Target, a MADF domain-containing protein from Ecdysozoa: MEEMQQHNMSWIEVQFLKKAVDILCQCRQTLMCTYVFAYYLKKNNQSLIFEENQKDLETATETLSEYLERDITSENLADIKQKVQDKYRYCEKRRKALLDHVHEGYEKDWWEYTIN

Starting antibody Fv, with heavy and light variable domains: VH: EVQLQQSGPELVKPGASVKISCKASGYTFAYYFMNWVKQSPEKSLEWIGEMRILTGKITYNQNFKAKATLTVDQSSSTAYMQLKSLTSEDSAVYYCARIDPTTPGAFGYGMDVWGTGTTVTVSS VL: DIQMTQSPASLSASVGATVTITCRTSENANDFLAWYQQRQGKSPQLLVYAASRLADGVPSRFSGSGSGTQYSLKINSLQSEDVARYYCQHRTVNSITFGGGTQLEIK

Co-folded model of the target and the binder:
């Protein structure tokens, strides 16, 4: 963000980067915690679909991270902004869905554990 | 309004190929999974395959792996299914249908919006 | 692959009646079960998902229930517009399977 202000980009024009970084961090924390949760699960249809949704979110967060590493100029700002916003909004929605799946599974006793 | 508009009916000869389109509007195409379903004249439903639009992952029903090819053009929000080596057994109505994987528990991977359907008739 | 047995294959009932359609799975479906309505000449429409949750805009006279290997769609106060073919559907990560369907008619 500071580098782009040195290139005369407005602070308002790059606020999407701060939002994207915040969402990326939240998604990585959620993935880390849910991998620990999933480690103790017996395989059934609920746990396998949960793990597939973790993979989907992980792929989306890596794609978002790659876009955040690109050099941003006034020439490419609009294109990068749209792609970054689409990706972090997807990540945000999938993160919420993943967490709600955990909670619903507790309420409905879907989770079976491999207690050691 | 959320809509899945499919291409029109196809009358084709055995051995030919056909490509069916499914144009999405009223929602963000990349946020959903796109499925294809065959409805036989006897009204049975068979799942053909699913594409996860954002990640590009495709899962096929084993019975359709040699028959169907799923593709997508994200810039036009359009999904495609190509059916090859057509026989009379491929005569059916084909639907596209989306799944919302981002609604937690709400749809449980149900197909919440279906396309208009494309009738394929294979005649000798 | 999970097998789906939907019954009855057809039924006929009077307006105002209560009807039940049953879907039995060969393995535990873990509440990944949906119900669809298809009116003559129309595309299917989602009625119920997650075994018991009513889709948006679906009248409250429809309800889903069940768990494990046995699930039901119940229609209370049957109306003439409910003439349709009904399907259950289950999914795993790699597979989506439909029941054989039930044709509902009004006497």
């Amino acid at each position: 963000m500071e580098e782009m202000q040195q290139h005369n980009m407005s602070w308002i024009e790059v606020q999407f980067l701060k939002k994207a970084v915040d969402i990326l961090c939240q998604c990585r924390q959620t993935l880390m915690c849910t991998y620990v949760f999933a480690y103790y699960l017996k395989k059934n249809n609920q746990s396998l679909i949960f793990e597939e949704n973790q993979k989907d979110l992980e792929t989306a967060t890596e794609t978002l991270s790659e876009y955040l590493e690109r050099d941003i100029t006034s020439e490419n700002l609009a294109d990068i902004k749209q792609k970054v916003q689409d990706k972090y909004r997807y990540c945000e929605k999938r993160r919420k869905a993943l967490l709600d799946h955990v909670h619903e599974g507790y309420e409905k006793d879907w989770w079976e554990y491999t207690i050691n | 309004e959320v809509q899945l508009q499919q291409s029109g009916p196809e009358l084709v000869k055995p051995g030919a190929s056909v490509k069916i389109s499914c144009k999405a509007s009223g929602y963000t195409f990349a946020y959903y999974f796109m499925n294809w379903v065959k409805q036989s004249p006897e009204k049975s439903l068979e799942w053909i395959g699913e594409m996860r639009i954002l990640t590009g992952k495709i899962t096929y029903n084993q019975n359709f792996k040699a028959k169907a090819t799923l593709t997508v053009d994200q810039s036009s929000s359009t999904a495609y299914m190509q059916l090859k080596s057509l026989t009379s057994e491929d005569s059916a109505v084909y639907y596209c249908a989306r799944i919302d994987p981002t609604t937690p528990g709400a749809f449980g991977y149900g197909m919440d919006v279906w396309g208009t359907g494309t009738t394929v008739t294979v005649s000798s | 692959d999970i097998q789906m047995t939907q019954s009855p294959a057809s039924l006929s009932a009077s307006v105002g009646a209560t009807v039940t359609i049953t879907c039995r799975t060969s393995e535990n479906a873990n509440d990944f079960l949906a119900w669809y309505q298809q009116r003559q000449g129309k595309s299917p429409q989602l009625l119920v998902y997650a075994a018991s949750r009513l889709a948006d805009g679906v009248p409250s006279r429809f309800s889903g229930s069940g768990s494990g290997t046995q699930y039901s769609l119940k229609i209370n106060s049957l109306q003439s517009e409910d003439v349709a073919r009904y399907y259950c559907q289950h999914r795993t990560v790699n597979s989506i399977t439909f029941g054989g369907g039930t044709q509902l008619e009004i006497k």

The site was almost entirely helical. The light chain lay against the target's Asn45 to Ile49 and reached loop residue Trp110, while the heavy chain met acidic Glu52 and the stretch from Tyr90 to Arg94. Residues are numbered sequentially along each chain, not by an antibody scheme.

All structures were predictions, and the verdicts on binding were computed from their interfaces, not measured. Each step edited the parent, meaning the best design so far.

## Step 1: Heavy 31 and 104

Changing heavy tyrosine 31 to arginine in CDR-H1 and heavy proline 104 to isoleucine in CDR-H3 ranked far lower. Tyr31 had rested against the target's Tyr90 and Lys93, Pro104 had no stable contact, and the variant could not be placed reliably. Positive charge near Lys93 or a loosened loop might have been responsible.

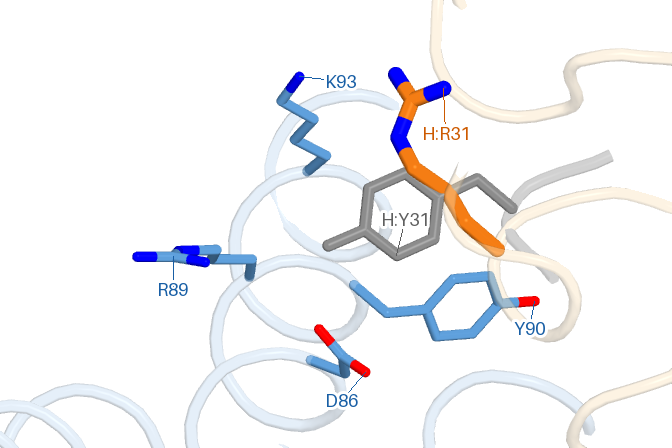
Heavy tyrosine 31 to arginine near target Tyr90 and Lys93, with the old side chain gray, the new orange and the target blue. These views use one predicted model apiece and draw its polar contacts as dashes; only those that persist from model to model count as bonds in the text.

## Step 2: Heavy 31 and 33

Heavy tyrosine 31 to leucine and phenylalanine 33 to valine, both in CDR-H1, left the ranking about level. Leu31 still met target Tyr90 and Lys93 and added Arg89, suggesting that a nonaromatic hydrophobe could serve. Val33 gave up only faint contacts with Tyr90 and Arg94.

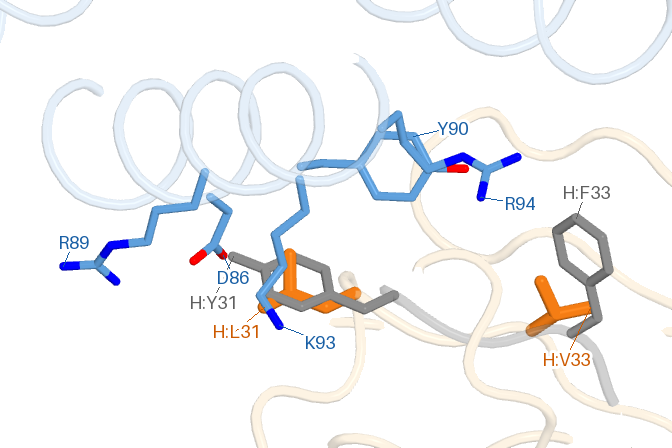
Heavy tyrosine 31 to leucine and phenylalanine 33 to valine, with target Arg89, Tyr90, Lys93 and Arg94.

## Step 3: Light 31

With light aspartate 31 changed to glutamate in CDR-L1, the model found binding about equally likely. The longer acid traded contact with target Trp110 for a salt bridge to Lys108, apparently an even exchange.

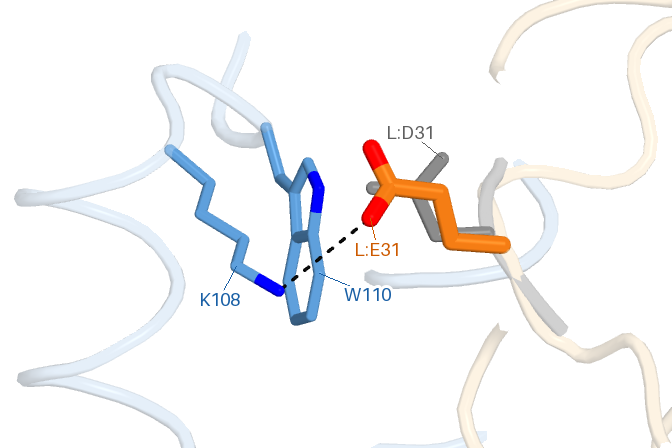
Light aspartate 31 to glutamate, with target Lys108 and Trp110.

## Step 4: Heavy 30

Heavy alanine 30 to glycine, in CDR-H1, made no real difference to the rank. Both residues only grazed target Tyr90, so the lost methyl group had probably contributed little.

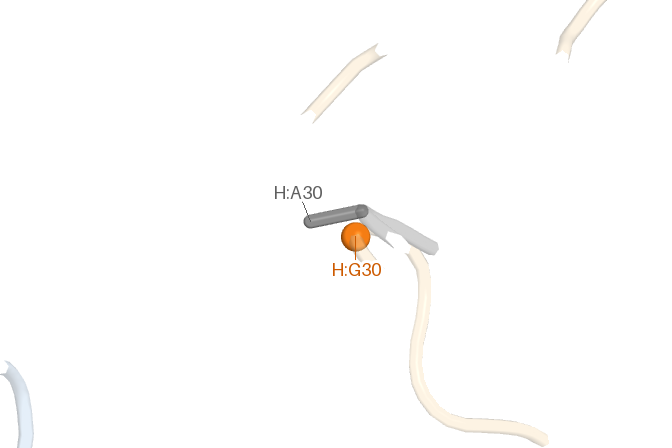
Heavy alanine 30 to glycine, with no target residue near enough to draw.

## Step 5: Heavy 109

The ranking held after heavy tyrosine 109 to isoleucine in CDR-H3. Neither side chain engaged the target consistently, which may explain why the ring was dispensable here.

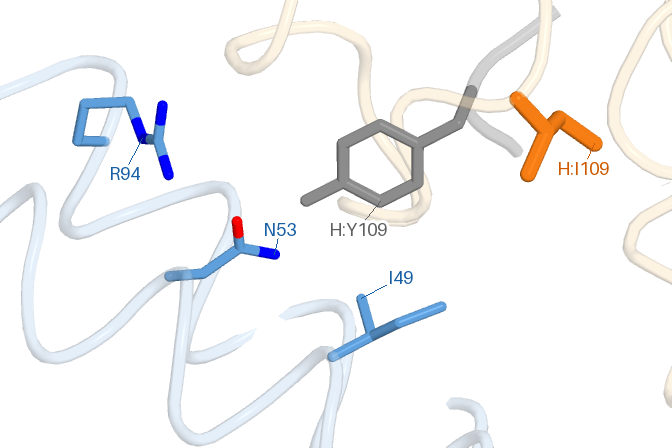
Heavy tyrosine 109 to isoleucine, with target Ile49, Asn53 and Arg94.

## Step 6: Heavy 107 and light 31

Heavy phenylalanine 107 to proline in CDR-H3, together with light aspartate 31 to methionine, ranked higher and became the parent. Phe107 had made no lasting contact, whereas Pro107 settled against target Ile49 and His101. Met31 kept the Trp110 contact with a nonpolar side chain suited to an aromatic ring.

The backbone of heavy Ala106 gained a hydrogen bond to target Glu104, and heavy Arg52 switched its salt bridge from Glu52 to Asp56. Proline may have reshaped the loop, but neither edit was tested alone.

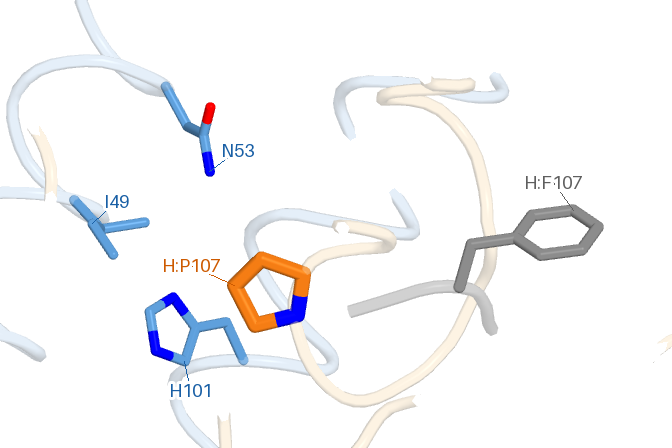
Heavy phenylalanine 107 to proline near target Ile49 and His101, with the old binder overlaid on the new pose.

## Step 7: Heavy 52 and 105

Heavy arginine 52 to leucine in CDR-H2 and heavy glycine 105 to lysine in CDR-H3 made binding less likely, by the model. Leucine could not sustain the salt bridge to target Asp56. Lys105 lacked glycine's backbone hydrogen bond to Asp100, and heavy Ala106 lost its bond to Glu104. Either edit could have carried the cost.

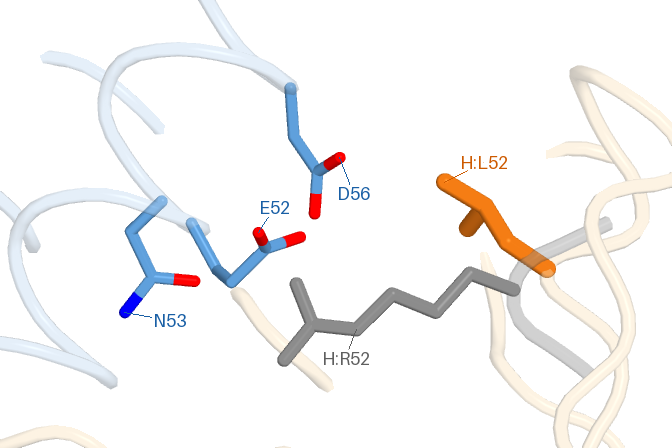
Heavy arginine 52 to leucine, with target Glu52, Asn53 and Asp56.

## Step 8: Heavy 52 and light 91

A far lower rank followed heavy arginine 52 to phenylalanine and light arginine 91 to serine, the latter in CDR-L3. The parent's arginines had supplied the Asp56 salt bridge and a backbone hydrogen bond to target Asn45. No dependable pose emerged, leaving the cause unclear, although phenylalanine offers an acid no countercharge.

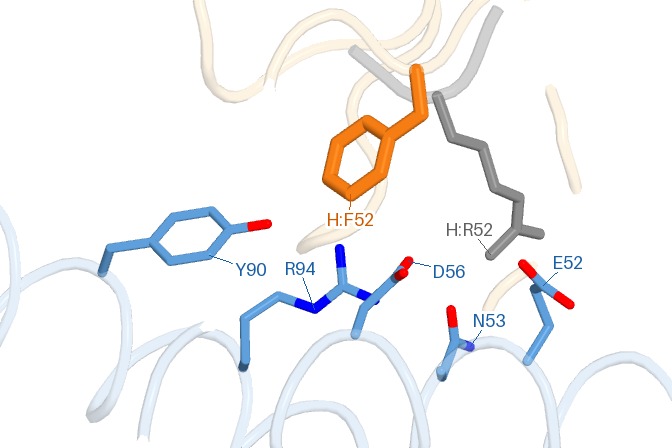
Heavy arginine 52 to phenylalanine, with target Glu52, Asn53, Asp56, Tyr90 and Arg94.

## Step 9: Heavy 30 and light 29

Heavy alanine 30 to glutamate and light alanine 29 to tryptophan, in CDR-L1, raised the modelled likelihood of binding, and both were carried forward. Neither alanine had held a steady contact. Glu30 now paired with target Lys87 and Trp29 leaned on Asn45, although light Arg53 lost its bridge to Glu104. Longer side chains seemed to extend the interface, with their separate shares unknown.

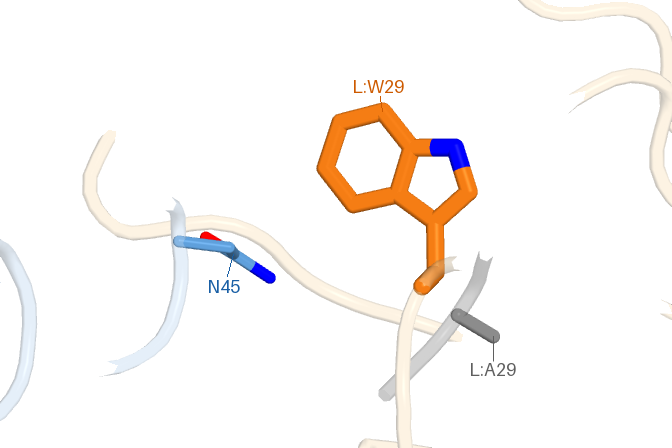
Light alanine 29 to tryptophan beside target Asn45.

## Step 10: Heavy 31 and 55

Heavy tyrosine 31 to tryptophan and heavy threonine 55 to isoleucine, in CDR-H2, ranked alongside the parent. Trp31 kept target Tyr90, hydrogen-bonded to the Asp86 backbone and reached Arg89 and Lys93. Ile55 added Ala60 to threonine's contacts with Asp56 and Thr59. These gains may have been offset as heavy Glu30 neared like-charged Asp86 and heavy Arg52 lost a hydrogen bond to Asn53.

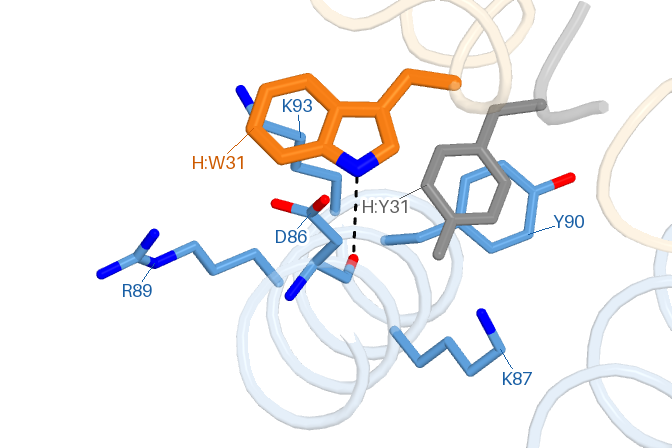
Heavy tyrosine 31 to tryptophan, with target Asp86, Arg89, Tyr90 and Lys93.

## Step 11: Heavy 105

On its own, heavy glycine 105 to lysine left the rank essentially unchanged. Glycine had brushed target Glu104, while lysine bonded to Asp100 through its backbone and formed no salt bridge. This tolerance suggested that losing Arg52 had been the costlier edit in step 7, though the parent had since changed.

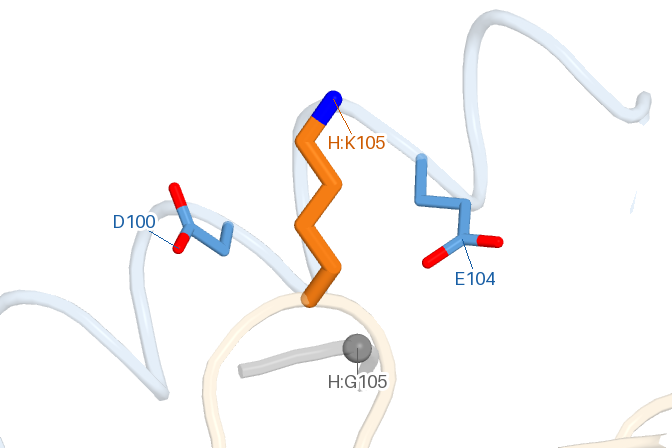
Heavy glycine 105 to lysine, with target Asp100 and Glu104.

## Step 12: Heavy 101 and light 29

The model judged binding far less likely after heavy proline 101 to tyrosine in CDR-H3 and light tryptophan 29 to tyrosine. Proline's close fit against target Arg94 gave way to a backbone hydrogen bond, and neighboring heavy Thr102 lost Arg94. Light Tyr29 scarcely reached Asn45, where tryptophan had rested. Proline's rigidity may have supported the loop, but the edits were not separated.

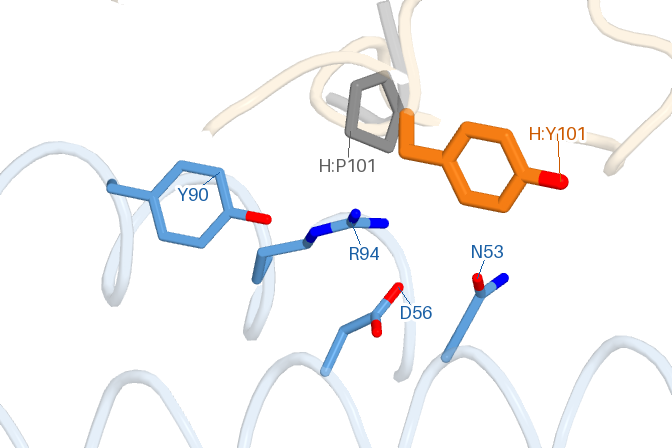
Heavy proline 101 to tyrosine, with target Asn53, Asp56, Tyr90 and Arg94.

## Step 13: Heavy 52 and light 92

Heavy arginine 52 to threonine, paired with light threonine 92 to proline in CDR-L3, ranked far below the parent. Short, neutral Thr52 lost arginine's bonds to target Asn53 and Asp56. Pro92 retained little of threonine's contact with Asn45, and light Arg91 lost its backbone bond there, so both chains appeared to lose a foothold.

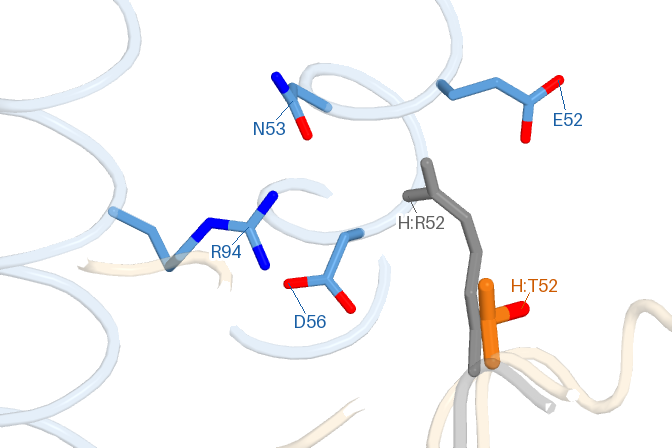
Heavy arginine 52 to threonine, with target Glu52, Asn53, Asp56 and Arg94.

## Step 14: Heavy 55

Heavy threonine 55 to arginine ranked higher, giving a new parent. Threonine had simply lain against target Asp56 and Thr59. Arginine formed salt bridges with Glu52 and Asp56 while lying along Lys55 and Thr59. Its reach and charge plausibly suited these acids, a helical turn apart. Elsewhere, light Arg53 regained Glu104, while heavy Glu30 and light Trp29 lost their step 9 contacts.

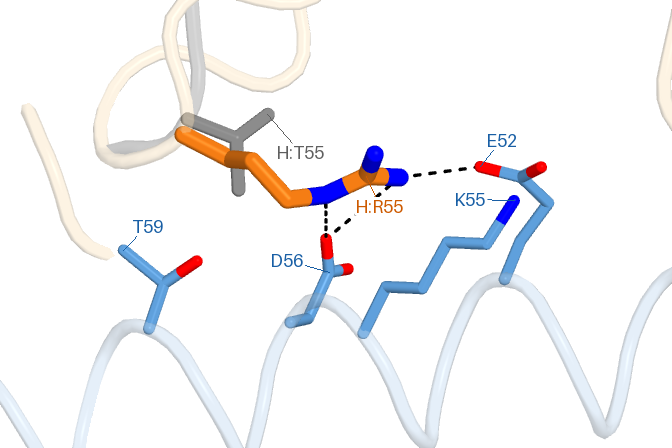
Heavy threonine 55 to arginine, with target Glu52, Lys55, Asp56 and Thr59.

## Step 15: Light 32

Light phenylalanine 32 to isoleucine, in CDR-L1, was about as likely to bind, by the model. The ring had covered target Asn45, Gln46 and Ile49, which isoleucine only skimmed. New contacts from light Trp29 to Asn45 and light Asn30 to Trp110 may have compensated.

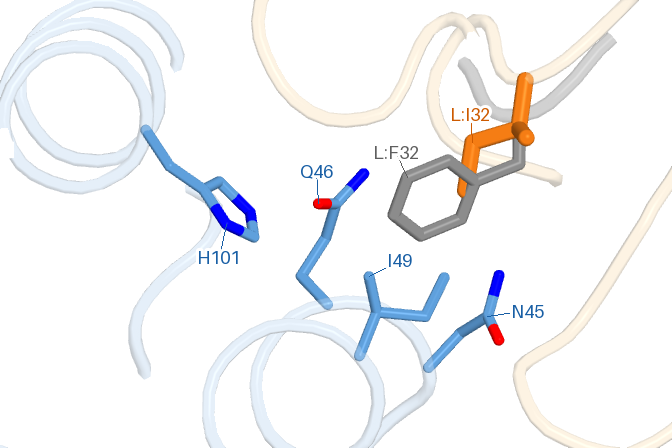
Light phenylalanine 32 to isoleucine, with target Asn45, Gln46 and Ile49.

## Step 16: Heavy 52 and 105

The rank fell with heavy arginine 52 to histidine and heavy glycine 105 to phenylalanine. Histidine, shorter and mostly uncharged, kept neither the Asn53 hydrogen bond nor the Asp56 salt bridge. Phe105 pressed against target Glu104, which glycine had hardly met. The decline fitted a need for Arg52, without clearing Phe105.

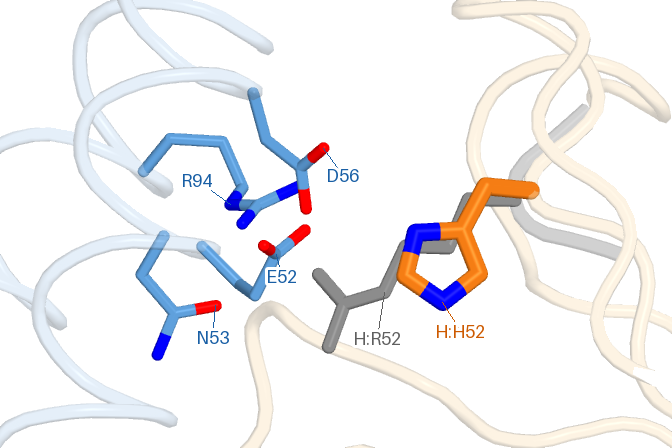
Heavy arginine 52 to histidine, with target Glu52, Asn53, Asp56 and Arg94.

## Step 17: Heavy 31 and 55

Heavy tyrosine 31 to leucine with heavy arginine 55 to lysine ranked lower. Leu31 kept target Asp86 and Tyr90 and added Lys87, and Lys55 still bridged Glu52 and Asp56. Heavy Leu54 lost Tyr90 and light Val93 lost Ile49, but with other contacts gained, the interface offered no clear explanation.

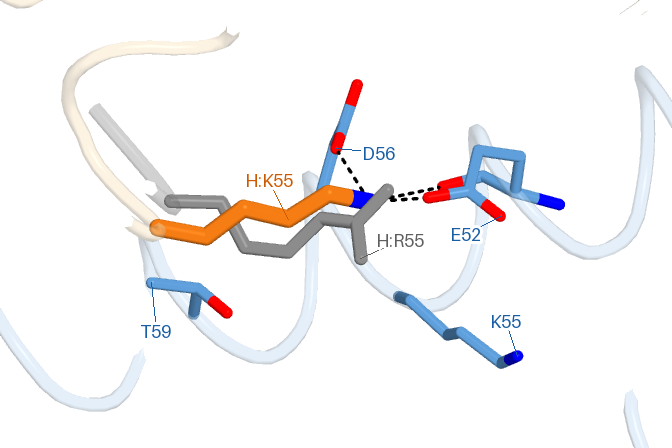
Heavy arginine 55 to lysine, with target Glu52, Lys55, Asp56 and Thr59.

## What the predictions favored

The best design came from step 14 and ranked far above the start, with a confidently predicted interface. It carried heavy Glu30, Arg55 and Pro107 and light Trp29 and Met31.

Its sequence: VH: EVQLQQSGPELVKPGASVKISCKASGYTFEYYFMNWVKQSPEKSLEWIGEMRILRGKITYNQNFKAKATLTVDQSSSTAYMQLKSLTSEDSAVYYCARIDPTTPGAPGYGMDVWGTGTTVTVSS VL: DIQMTQSPASLSASVGATVTITCRTSENWNMFLAWYQQRQGKSPQLLVYAASRLADGVPSRFSGSGSGTQYSLKINSLQSEDVARYYCQHRTVNSITFGGGTQLEIK

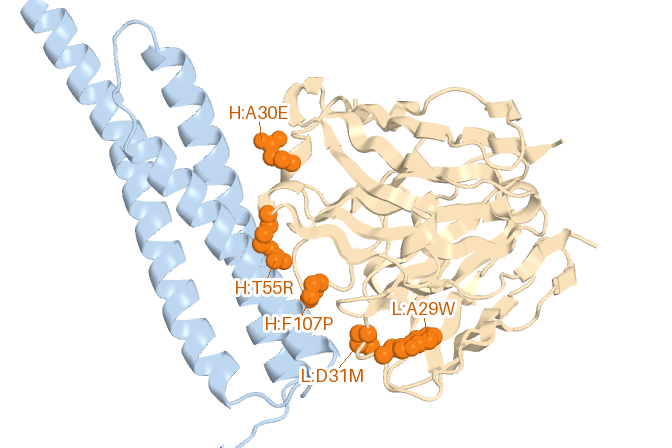
The final complex, with the target pale blue, the binder pale orange and changed side chains as orange spheres.

The predictions favored long, positive side chains facing target Glu52 and Asp56. Arginine at heavy 55 was the only edit to help in isolation, and every variant lacking heavy Arg52 ranked lower, though each carried a second edit.

Around target Tyr90 and Arg94, they favored hydrophobic heavy Tyr31 and Leu54 alongside compact Pro101 and Thr102. Heavy Pro107 against Ile49 and His101, and light Met31 against Trp110, supplied further nonpolar contact. Light Asn30 and Arg91 held Gln46 and Asn45 through backbone bonds, with light Thr92 and Val93 covering the same helix and light Arg53 pairing with Glu104. Light 32 and heavy 105 tolerated some change.

The predictions argued against removing the charge at heavy 52 and, more tentatively because the edits came in pairs, against arginine at heavy 31 or replacing heavy Pro101, heavy Pro104, light Arg91 or light Thr92. Extra contacts alone did not reliably make modelled binding more likely.